# Designing a nanobody against a lamin tail domain protein

The target is a lamin tail domain-containing protein from Bacillales.

Target sequence, possibly one domain of the protein: MAVLSSGPIENNPVNGVRPTQQLLIKLINTSSTDASSVLIQGYFLNGTRTLYVLELVNLAPNQVATRNYFANLNGYEFVFETMGAGADETQISLWGRNAAGQFVTAQRLVAEENLGAG

Starting nanobody, numbered sequentially along the chain: QWQLVESGGGLVQAGGSLRLSCTASGFTLSINVIAWYRQTAGNEREWVAFIASDGLTGYAKSVKGRFTISRDNAKNTVYLQMNSLKPEDTAVYYCATAESPDAGDPIIHWGQGTPVTVSS

The two are predicted to dock like this:
Amino acid sequence: MAVLSSGPIENNPVNGVRPTQQLLIKLINTSSTDASSVLIQGYFLNGTRTLYVLELVNLAPNQVATRNYFANLNGYEFVFETMGAGADETQISLWGRNAAGQFVTAQRLVAEENLGAG
Amino acid sequence: QWQLVESGGGLVQAGGSLRLSCTASGFTLSINVIAWYRQTAGNEREWVAFIASDGLTGYAKSVKGRFTISRDNAKNTVYLQMNSLKPEDTAVYYCATAESPDAGDPIIHWGQGTPVTVSS
Repeated sequence: MAVLSSGPIENNPVNGVRPTQQLLIKLINTSSTDASSVLIQGYFLNGTRTLYVLELVNLAPNQVATRNYFANLNGYEFVFETMGAGADETQISLWGRNAAGQFVTAQRLVAEENLGAG
Repeated sequence: QWQLVESGGGLVQAGGSLRLSCTASGFTLSINVIAWYRQTAGNEREWVAFIASDGLTGYAKSVKGRFTISRDNAKNTVYLQMNSLKPEDTAVYYCATAESPDAGDPIIHWGQGTPVTVSS
């Protein structure tokens, strides 16, 4: 099981409008044989860290999935728990969209070693 | 009016066990991901475990092997069996679920919490 995090994402208004209005998340399981599952946790960041997205996505071998989430928030963070035999072959990217539907940010998540508090 | 009600918290000695319950009303638990979170004084809520609509489960590293999440669809209830409890498991435990992630604003429903105290 691996934990992938976007880290905290800045989205306070610029000229009265938050740059990102929606977040598109792209997931792919590149294993040809093993399934994986991804628990998606989205947090609103406004002085505290408040859960606002909780969804599980199952990915068959070679499967691609897309999710869209509300992101018109001053800040946010997405955390992904990848599990199953295909977990290490599952890739995730985040794409911010503005009010006009144009992509304004892109972030590919890579495994981050977080071996407990040590 | 979706509601979640936790129960089963209390005081227990280290090494002991407790079973928490999360009962839903106003919706059917089997169609949602249900997760347990816990909060210690002065800290943010941390994820503990989930159970998915298809029965898949997952656990935070700190509780894996000691805690087991399960579901009884007939009672519309999710359980968290907590074994080998440690003082650091002391927290208020909350269950949570999301109402429809499709379009519009996502809505997370929380229970009121059930306090667990593990004494050394």

All structures and binding outcomes here are computed predictions, and none is a measurement.

## The CDR loops and the target's strands

Binder Thr57, in CDR2, only grazes target Met83. What does Thr57Asn do?

Result: The change is predicted to be harmless, but brings no gain and is not kept. Asn57 has no steady contact. Binder Ala52 also leaves target Leu56, and binder Asp54 loses its hydrogen bond to target Asn58, which suggests that these contacts contribute little.

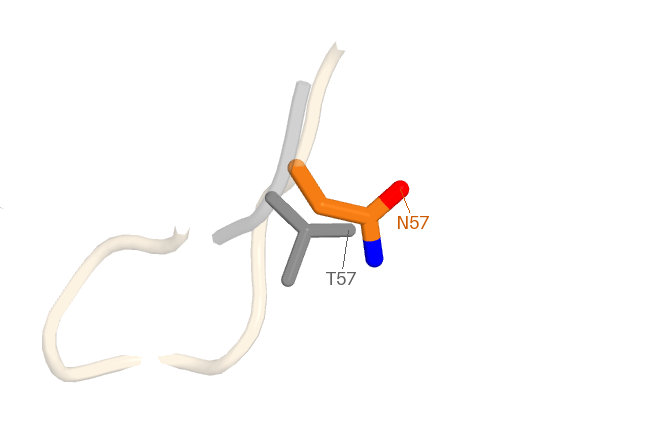
Thr57Asn is shown with the old side chain gray and the new one orange; target residues, blue in close-ups, are too distant to appear here. The close-ups each come from a single predicted structure, whose polar contacts are dashed; the description keeps to bonds found in a majority of the models.

In CDR3, binder Asp105 rests against target Phe70. What happens when Asp105Arg lengthens the side chain and reverses its charge?

Result: This is a far better predicted binder and becomes the best design so far. Arg105 touches target Phe44 as well as Phe70. Its long chain and flat, positive guanidinium group probably suit aromatic rings better than a short carboxylate does.

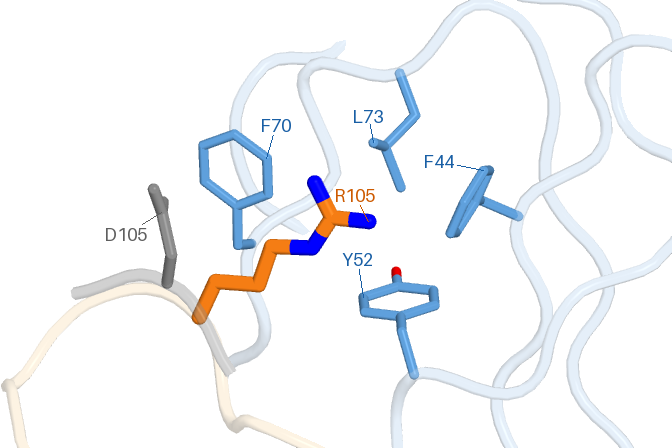
Asp105Arg is shown with target Phe44, Tyr52, Phe70 and Leu73.

Binder Val33, in CDR1, packs against target Leu54 and Leu56, while binder Asp54 and Gly58 brush target Asn58 and Met83, respectively. How does Val33Tyr/Asp54Gly/Gly58Tyr fare?

Result: The design is a far poorer predicted binder and is dropped. It cannot be placed reliably on the target, so there are no new contacts to interpret. The tyrosines may crowd the interface, but no single change can be blamed.

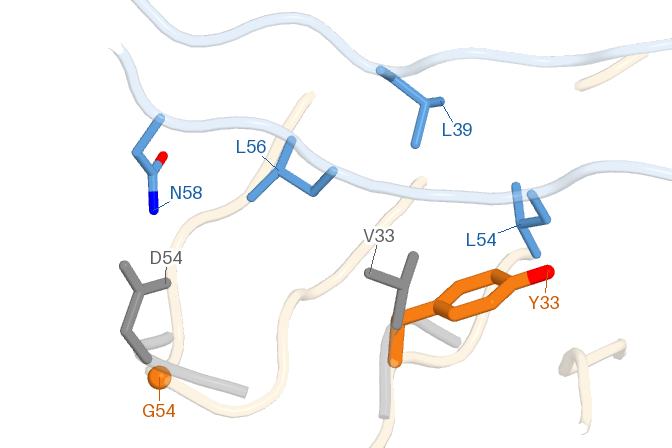
Val33Tyr and Asp54Gly are laid onto the earlier design's pose, beside target Leu39, Leu54, Leu56 and Asn58.

Near Val33 and its two target leucines, binder Ala52 lightly touches target Leu56, and binder Ala98 lightly touches target Leu54. What comes of enlarging each a little with Val33Leu/Ala52Asn/Ala98Ser?

Result: Together the changes are predicted to be helpful, and all three are carried forward. Leu33 holds both target leucines, Asn52 settles against Leu56, and Ser98 against Leu54. Binder Leu56 loses its packing on target Leu56, and Arg105 leaves target Phe44. A closer fit around the leucines may outweigh those losses, though the credit cannot be divided.

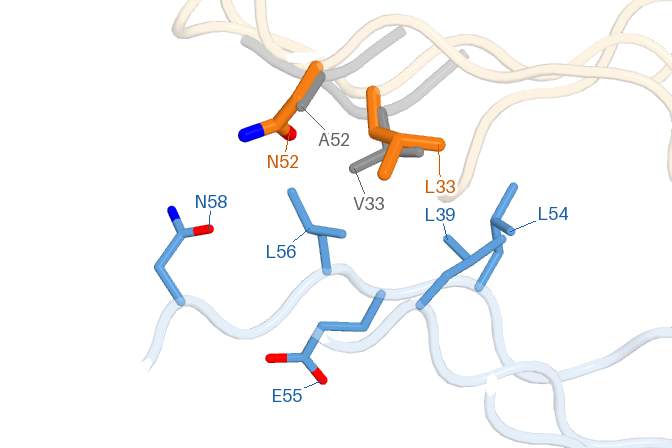
Val33Leu and Ala52Asn are shown with target Leu39, Leu54, Glu55, Leu56 and Asn58.

## CDR3 and the edge of CDR2

Binder Ala103, in CDR3, has no lasting contact with the target. Does adding a negative charge with Ala103Asp matter?

Result: It is predicted to be harmless, and the best design so far stays as it is. Asp103 finds no steady partner either, so its charge probably faces solvent.

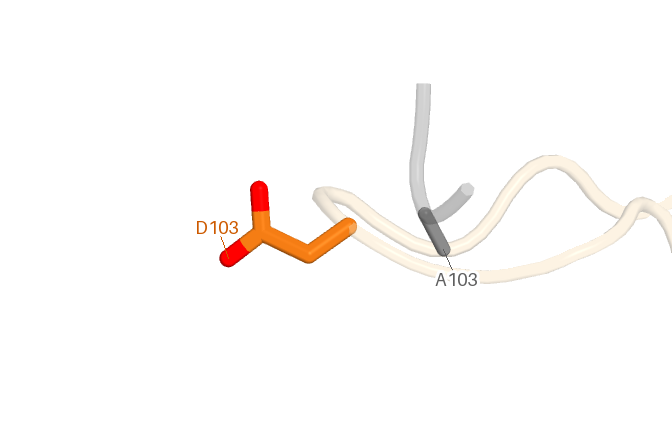
Ala103Asp is shown, with no target residue near enough to draw.

Binder Asn52 touches target Leu56, binder Pro101 has no stable contact, and binder Arg105 lies against target Phe70. What should we expect of Asn52Asp/Pro101Ile/Arg105Phe?

Result: The design is neither a better nor a poorer predicted binder, and is not kept. Asp52 stays on target Leu56, Ile101 remains free, and Phe105 meets target Tyr52 and Phe70. Binder Leu33 gains target Glu55, while binder Asp54 loses its hydrogen bond. Phenylalanine may be a fair substitute for arginine, although opposing effects could be cancelling.

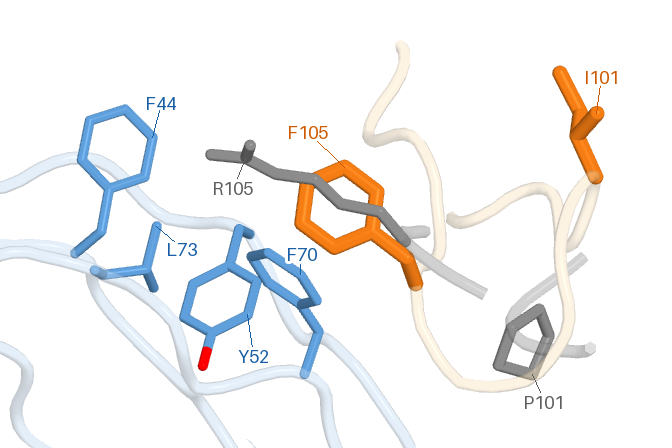
Arg105Phe and Pro101Ile are shown with target Phe44, Tyr52, Phe70 and Leu73.

The binder's own Leu56, in CDR2, now only skims target Ser37, Leu56 and Asn58. How does the smaller, more polar side chain of Leu56Thr do?

Result: It gives a better predicted binder, which becomes the best design so far. Thr56 packs against target Leu56, while binder Ser98 eases off target Leu54. Threonine, with a methyl and a hydroxyl, plausibly suits a spot where a leucine has polar neighbours.

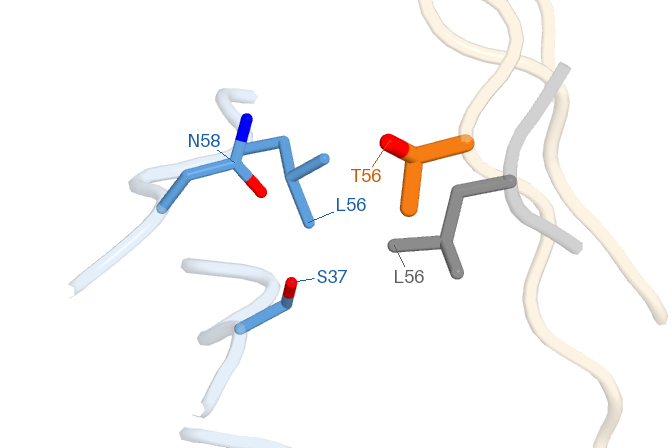
Binder Leu56Thr is shown with target Ser37, Leu56 and Asn58.

## CDR3 and the target's aromatic residues

Binder Ile108 sits against target Leu51 and Tyr52. What does an aromatic ring do here, in Ile108Phe?

Result: The change is predicted to be harmful, so Ile108 stays. Phe108 keeps both partners and adds target Leu54, so the contacts alone do not explain the loss. The rigid ring may simply fit less comfortably.

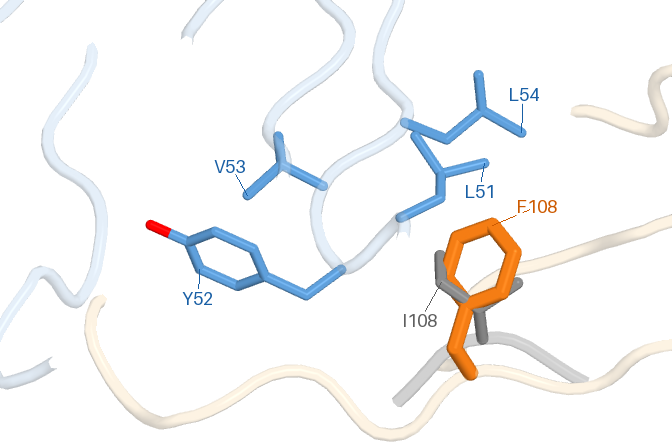
Ile108Phe is shown with target Leu51, Tyr52, Val53 and Leu54.

In the best design so far, binder Arg105 reaches target Phe44, Tyr52 and Phe70. How does Arg105Trp compare?

Result: Tryptophan makes a poorer predicted binder and is not adopted. It keeps target Phe70 and picks up Leu73, but gives up Phe44 and Tyr52. Its broad, stiff ring probably cannot follow arginine's path among the aromatics.

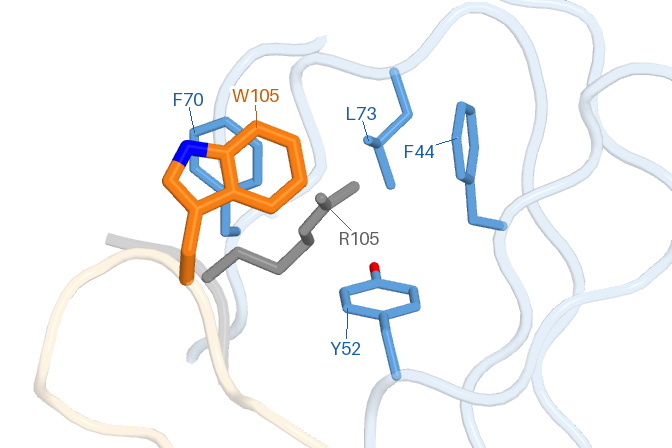
Arg105Trp is shown beside target Phe44, Tyr52, Phe70 and Leu73.

Binder Asn52 rests on target Leu56, binder Asp54 hydrogen-bonds to target Asn58, and Arg105 spans the target's aromatic cluster. What follows from Asn52Asp/Asp54Tyr/Arg105Gly?

Result: The combination is predicted to be very harmful and is discarded. Asp52 still touches target Leu56, but neither Tyr54 nor Gly105 holds a steady contact. Losing the arginine's packing is a likely cause, though the missing hydrogen bond and the other changes may contribute.

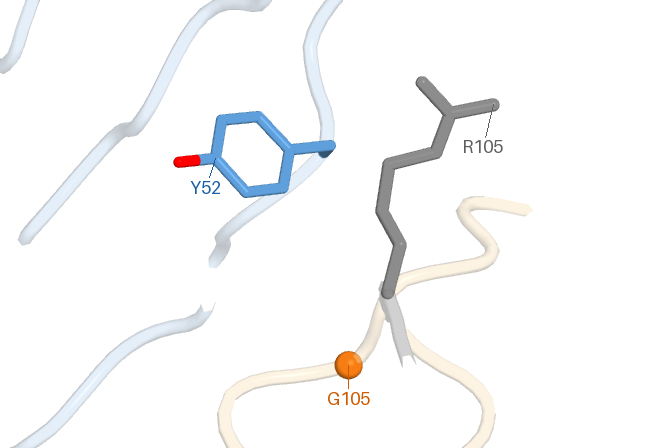
Arg105Gly is shown near target Tyr52, with the old binder laid onto the new pose.

Suppose only binder Arg105 changes, from its place against target Phe44, Tyr52 and Phe70. What does Arg105Ser do?

Result: This design is a poorer predicted binder, and arginine is retained. Ser105 reaches only target Phe70. As a lone change, it supports the idea that this position needs enough length to engage more of the cluster.

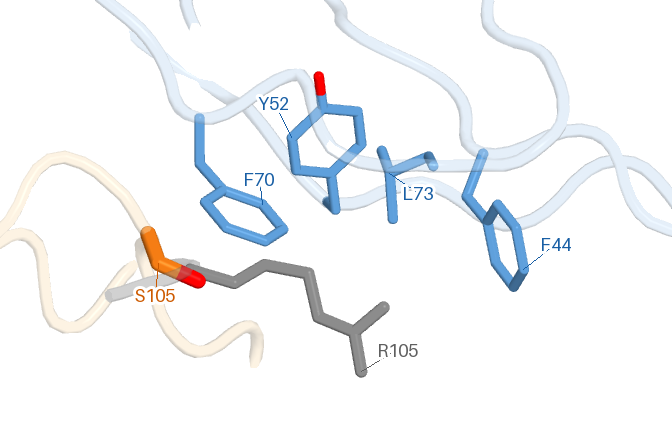
Arg105Ser is shown with target Phe44, Tyr52, Phe70 and Leu73.

Binder Pro106 lies on target Tyr52, binder Ile108 on target Leu51 and Tyr52, and binder Asn52 on target Leu56. Where does Asn52Asp/Pro106Asn/Ile108Val lead?

Result: The set is predicted to be harmful and is left behind. Asn106 only brushes target Tyr52, Val53 and Tyr69, while Val108 keeps isoleucine's partners. Asp52 stays on target Leu56 and replaces binder Asp54 in hydrogen-bonding to target Asn58. Binder Trp47 and Ser98 gain target Met83 and Leu54, respectively. The loss of proline's packing and stiffness may outweigh these gains, but it is not tested alone.

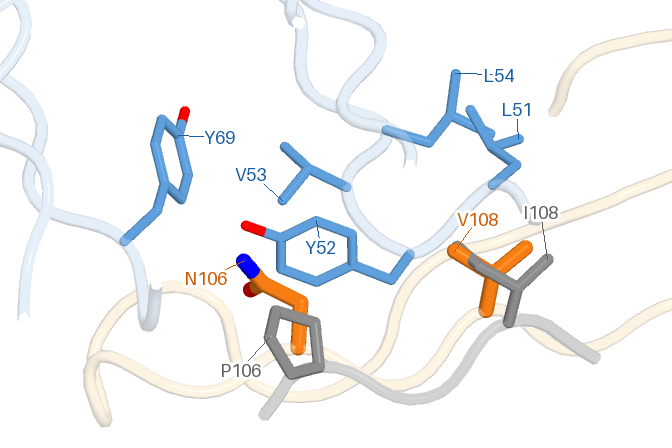
Ile108Val and Pro106Asn are shown with target Leu51, Tyr52, Val53, Leu54 and Tyr69.

## The flank of CDR2 and the target's leucines

Binder Tyr59 makes glancing contact with target Met1. Does removing its hydroxyl with Tyr59Phe make a difference?

Result: The change is predicted to be harmless, with no advantage, so Tyr59 stays. Phe59 touches target Met1 just as lightly, suggesting that the hydroxyl does little at the interface.

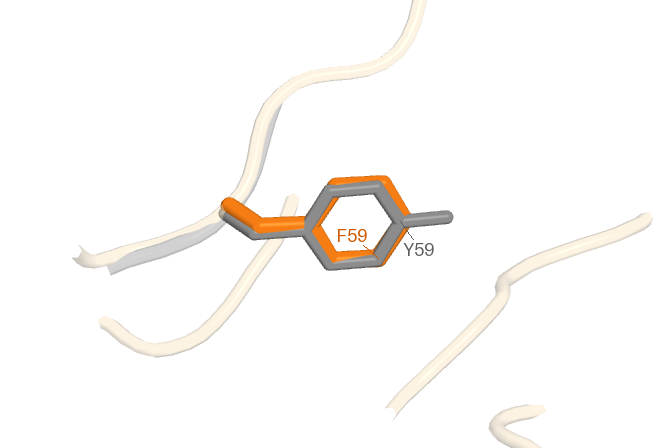
Tyr59Phe is shown, with no target residue close enough to include.

Binder Ala35, in CDR1, packs its methyl group against target Leu54. What happens with the larger hydrophobic side chain of Ala35Leu?

Result: The design is a far poorer predicted binder, and alanine is kept. Leu35 touches target Leu39 as well as Leu54. Binder Ile108 gains contact with target Leu54, but binder Leu33 loses it. The extra bulk probably disturbs an already close fit.

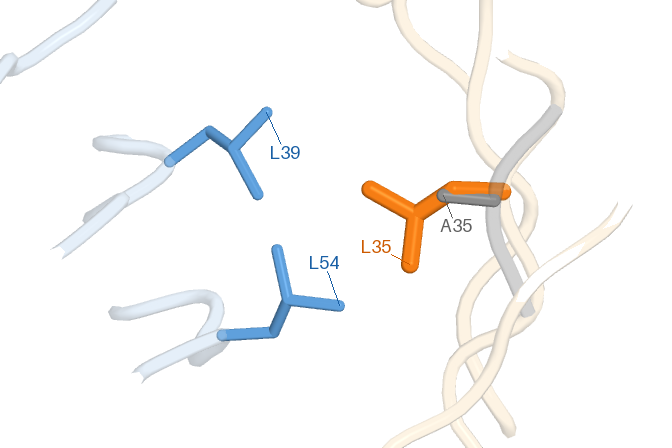
Ala35Leu is shown with target Leu39 and Leu54.

Binder Leu33 covers target Leu54 and Leu56, binder Phe50 contacts target Leu39, Leu56 and Met83, and binder Ser98 grazes target Leu54. How does Leu33Glu/Phe50Tyr/Ser98Ile turn out?

Result: These changes are predicted to be very harmful together, and none is kept. Glu33 scarcely reaches target Leu54, Tyr50 shifts to target Leu54, Glu55 and Leu56, and Ile98 meets target Tyr52 and Leu54. Binder Trp47, Lys61 and Pro106 gain contacts, while binder Glu44, Asn52 and Asp54 lose theirs. Placing a charge and a hydroxyl against leucines is probably costly, though added bulk at 98 may also matter.

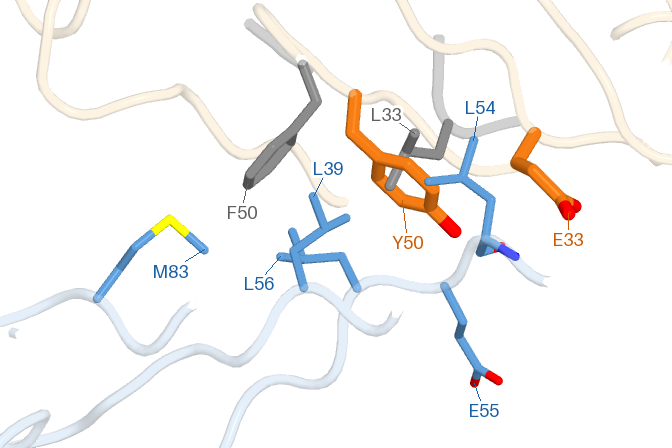
Phe50Tyr and Leu33Glu are shown with target Leu39, Leu54, Glu55, Leu56 and Met83.

Now take binder Ser98 alone, with its light touch on target Leu54. What is the effect of Ser98Phe?

Result: It yields a far poorer predicted binder and is rejected. Phe98 packs against target Leu51, Tyr52 and Leu54, but the nanobody sits in a different pose. The earlier arrangement probably has no room for the ring.

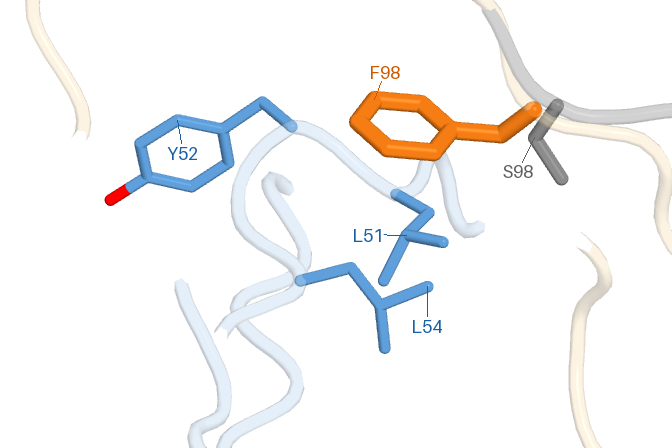
Ser98Phe is shown with target Leu51, Tyr52 and Leu54, the old binder laid onto the new pose.

Binder Leu33 lies across target Leu54 and Leu56. What about Leu33Lys, which offers a long carbon chain with a positive tip?

Result: The change is predicted to be very harmful, so Leu33 stays. Lys33 has no steady contact. Binder Phe50 loses target Met83 and binder Thr56 loses target Leu56, although binder Tyr37 gains target Leu54. The leucines offer nothing to compensate a buried charge, which could explain both this outcome and that of the Glu33 design.

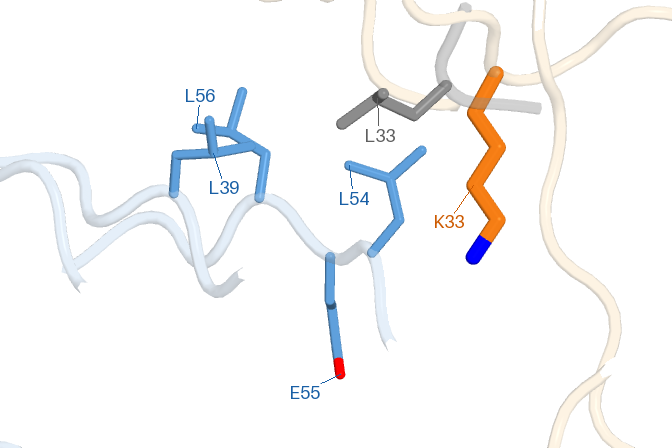
Leu33Lys is shown with target Leu39, Leu54, Glu55 and Leu56.

## The whole interface

The best design overall carries Val33Leu/Ala52Asn/Leu56Thr/Ala98Ser/Asp105Arg. It is a far better predicted binder than the starting nanobody, and its interface is modelled with confidence.

Final sequence: QWQLVESGGGLVQAGGSLRLSCTASGFTLSINLIAWYRQTAGNEREWVAFINSDGTTGYAKSVKGRFTISRDNAKNTVYLQMNSLKPEDTAVYYCATSESPDAGRPIIHWGQGTPVTVSS

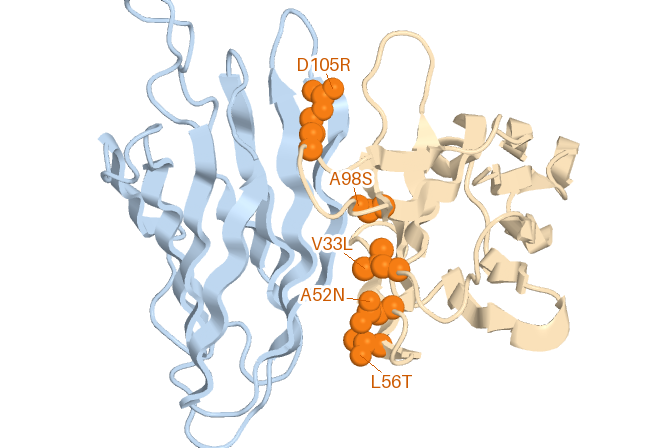
The final complex is shown with the target pale blue, the binder pale orange and the side chains that differ from the start as orange spheres.

What does this target want from a binder? The predictions favor a close hydrophobic fit over target Leu39, Leu54 and Leu56, supplied by an aliphatic Leu33, a small Ala35 and an aromatic Phe50. Around these, they favor the binder's modest polar side chains Asn52, Thr56 and Ser98, of which only Thr56 is shown to help on its own. At target Phe44, Tyr52 and Phe70, they favor a long, flexible arginine at binder position 105, with Pro106 and Ile108 covering the adjoining strand.

The framework adds contacts that no change tests. Binder Tyr37 hydrogen-bonds to target Gln41, Glu44 forms a salt bridge with target Arg49, Trp47 lies on target Leu39 and Glu81, and Tyr37 and Trp110 both touch target Leu51.

The predictions argue against charge at binder position 33, bulky side chains at 35 and 98, phenylalanine at 108, and either a short side chain or tryptophan at 105. The changes tried at 57, 59 and 103 make little difference. Several poorer predicted binders gain contacts at the changed residue, so judge a side chain by how well it fits alongside its neighbours.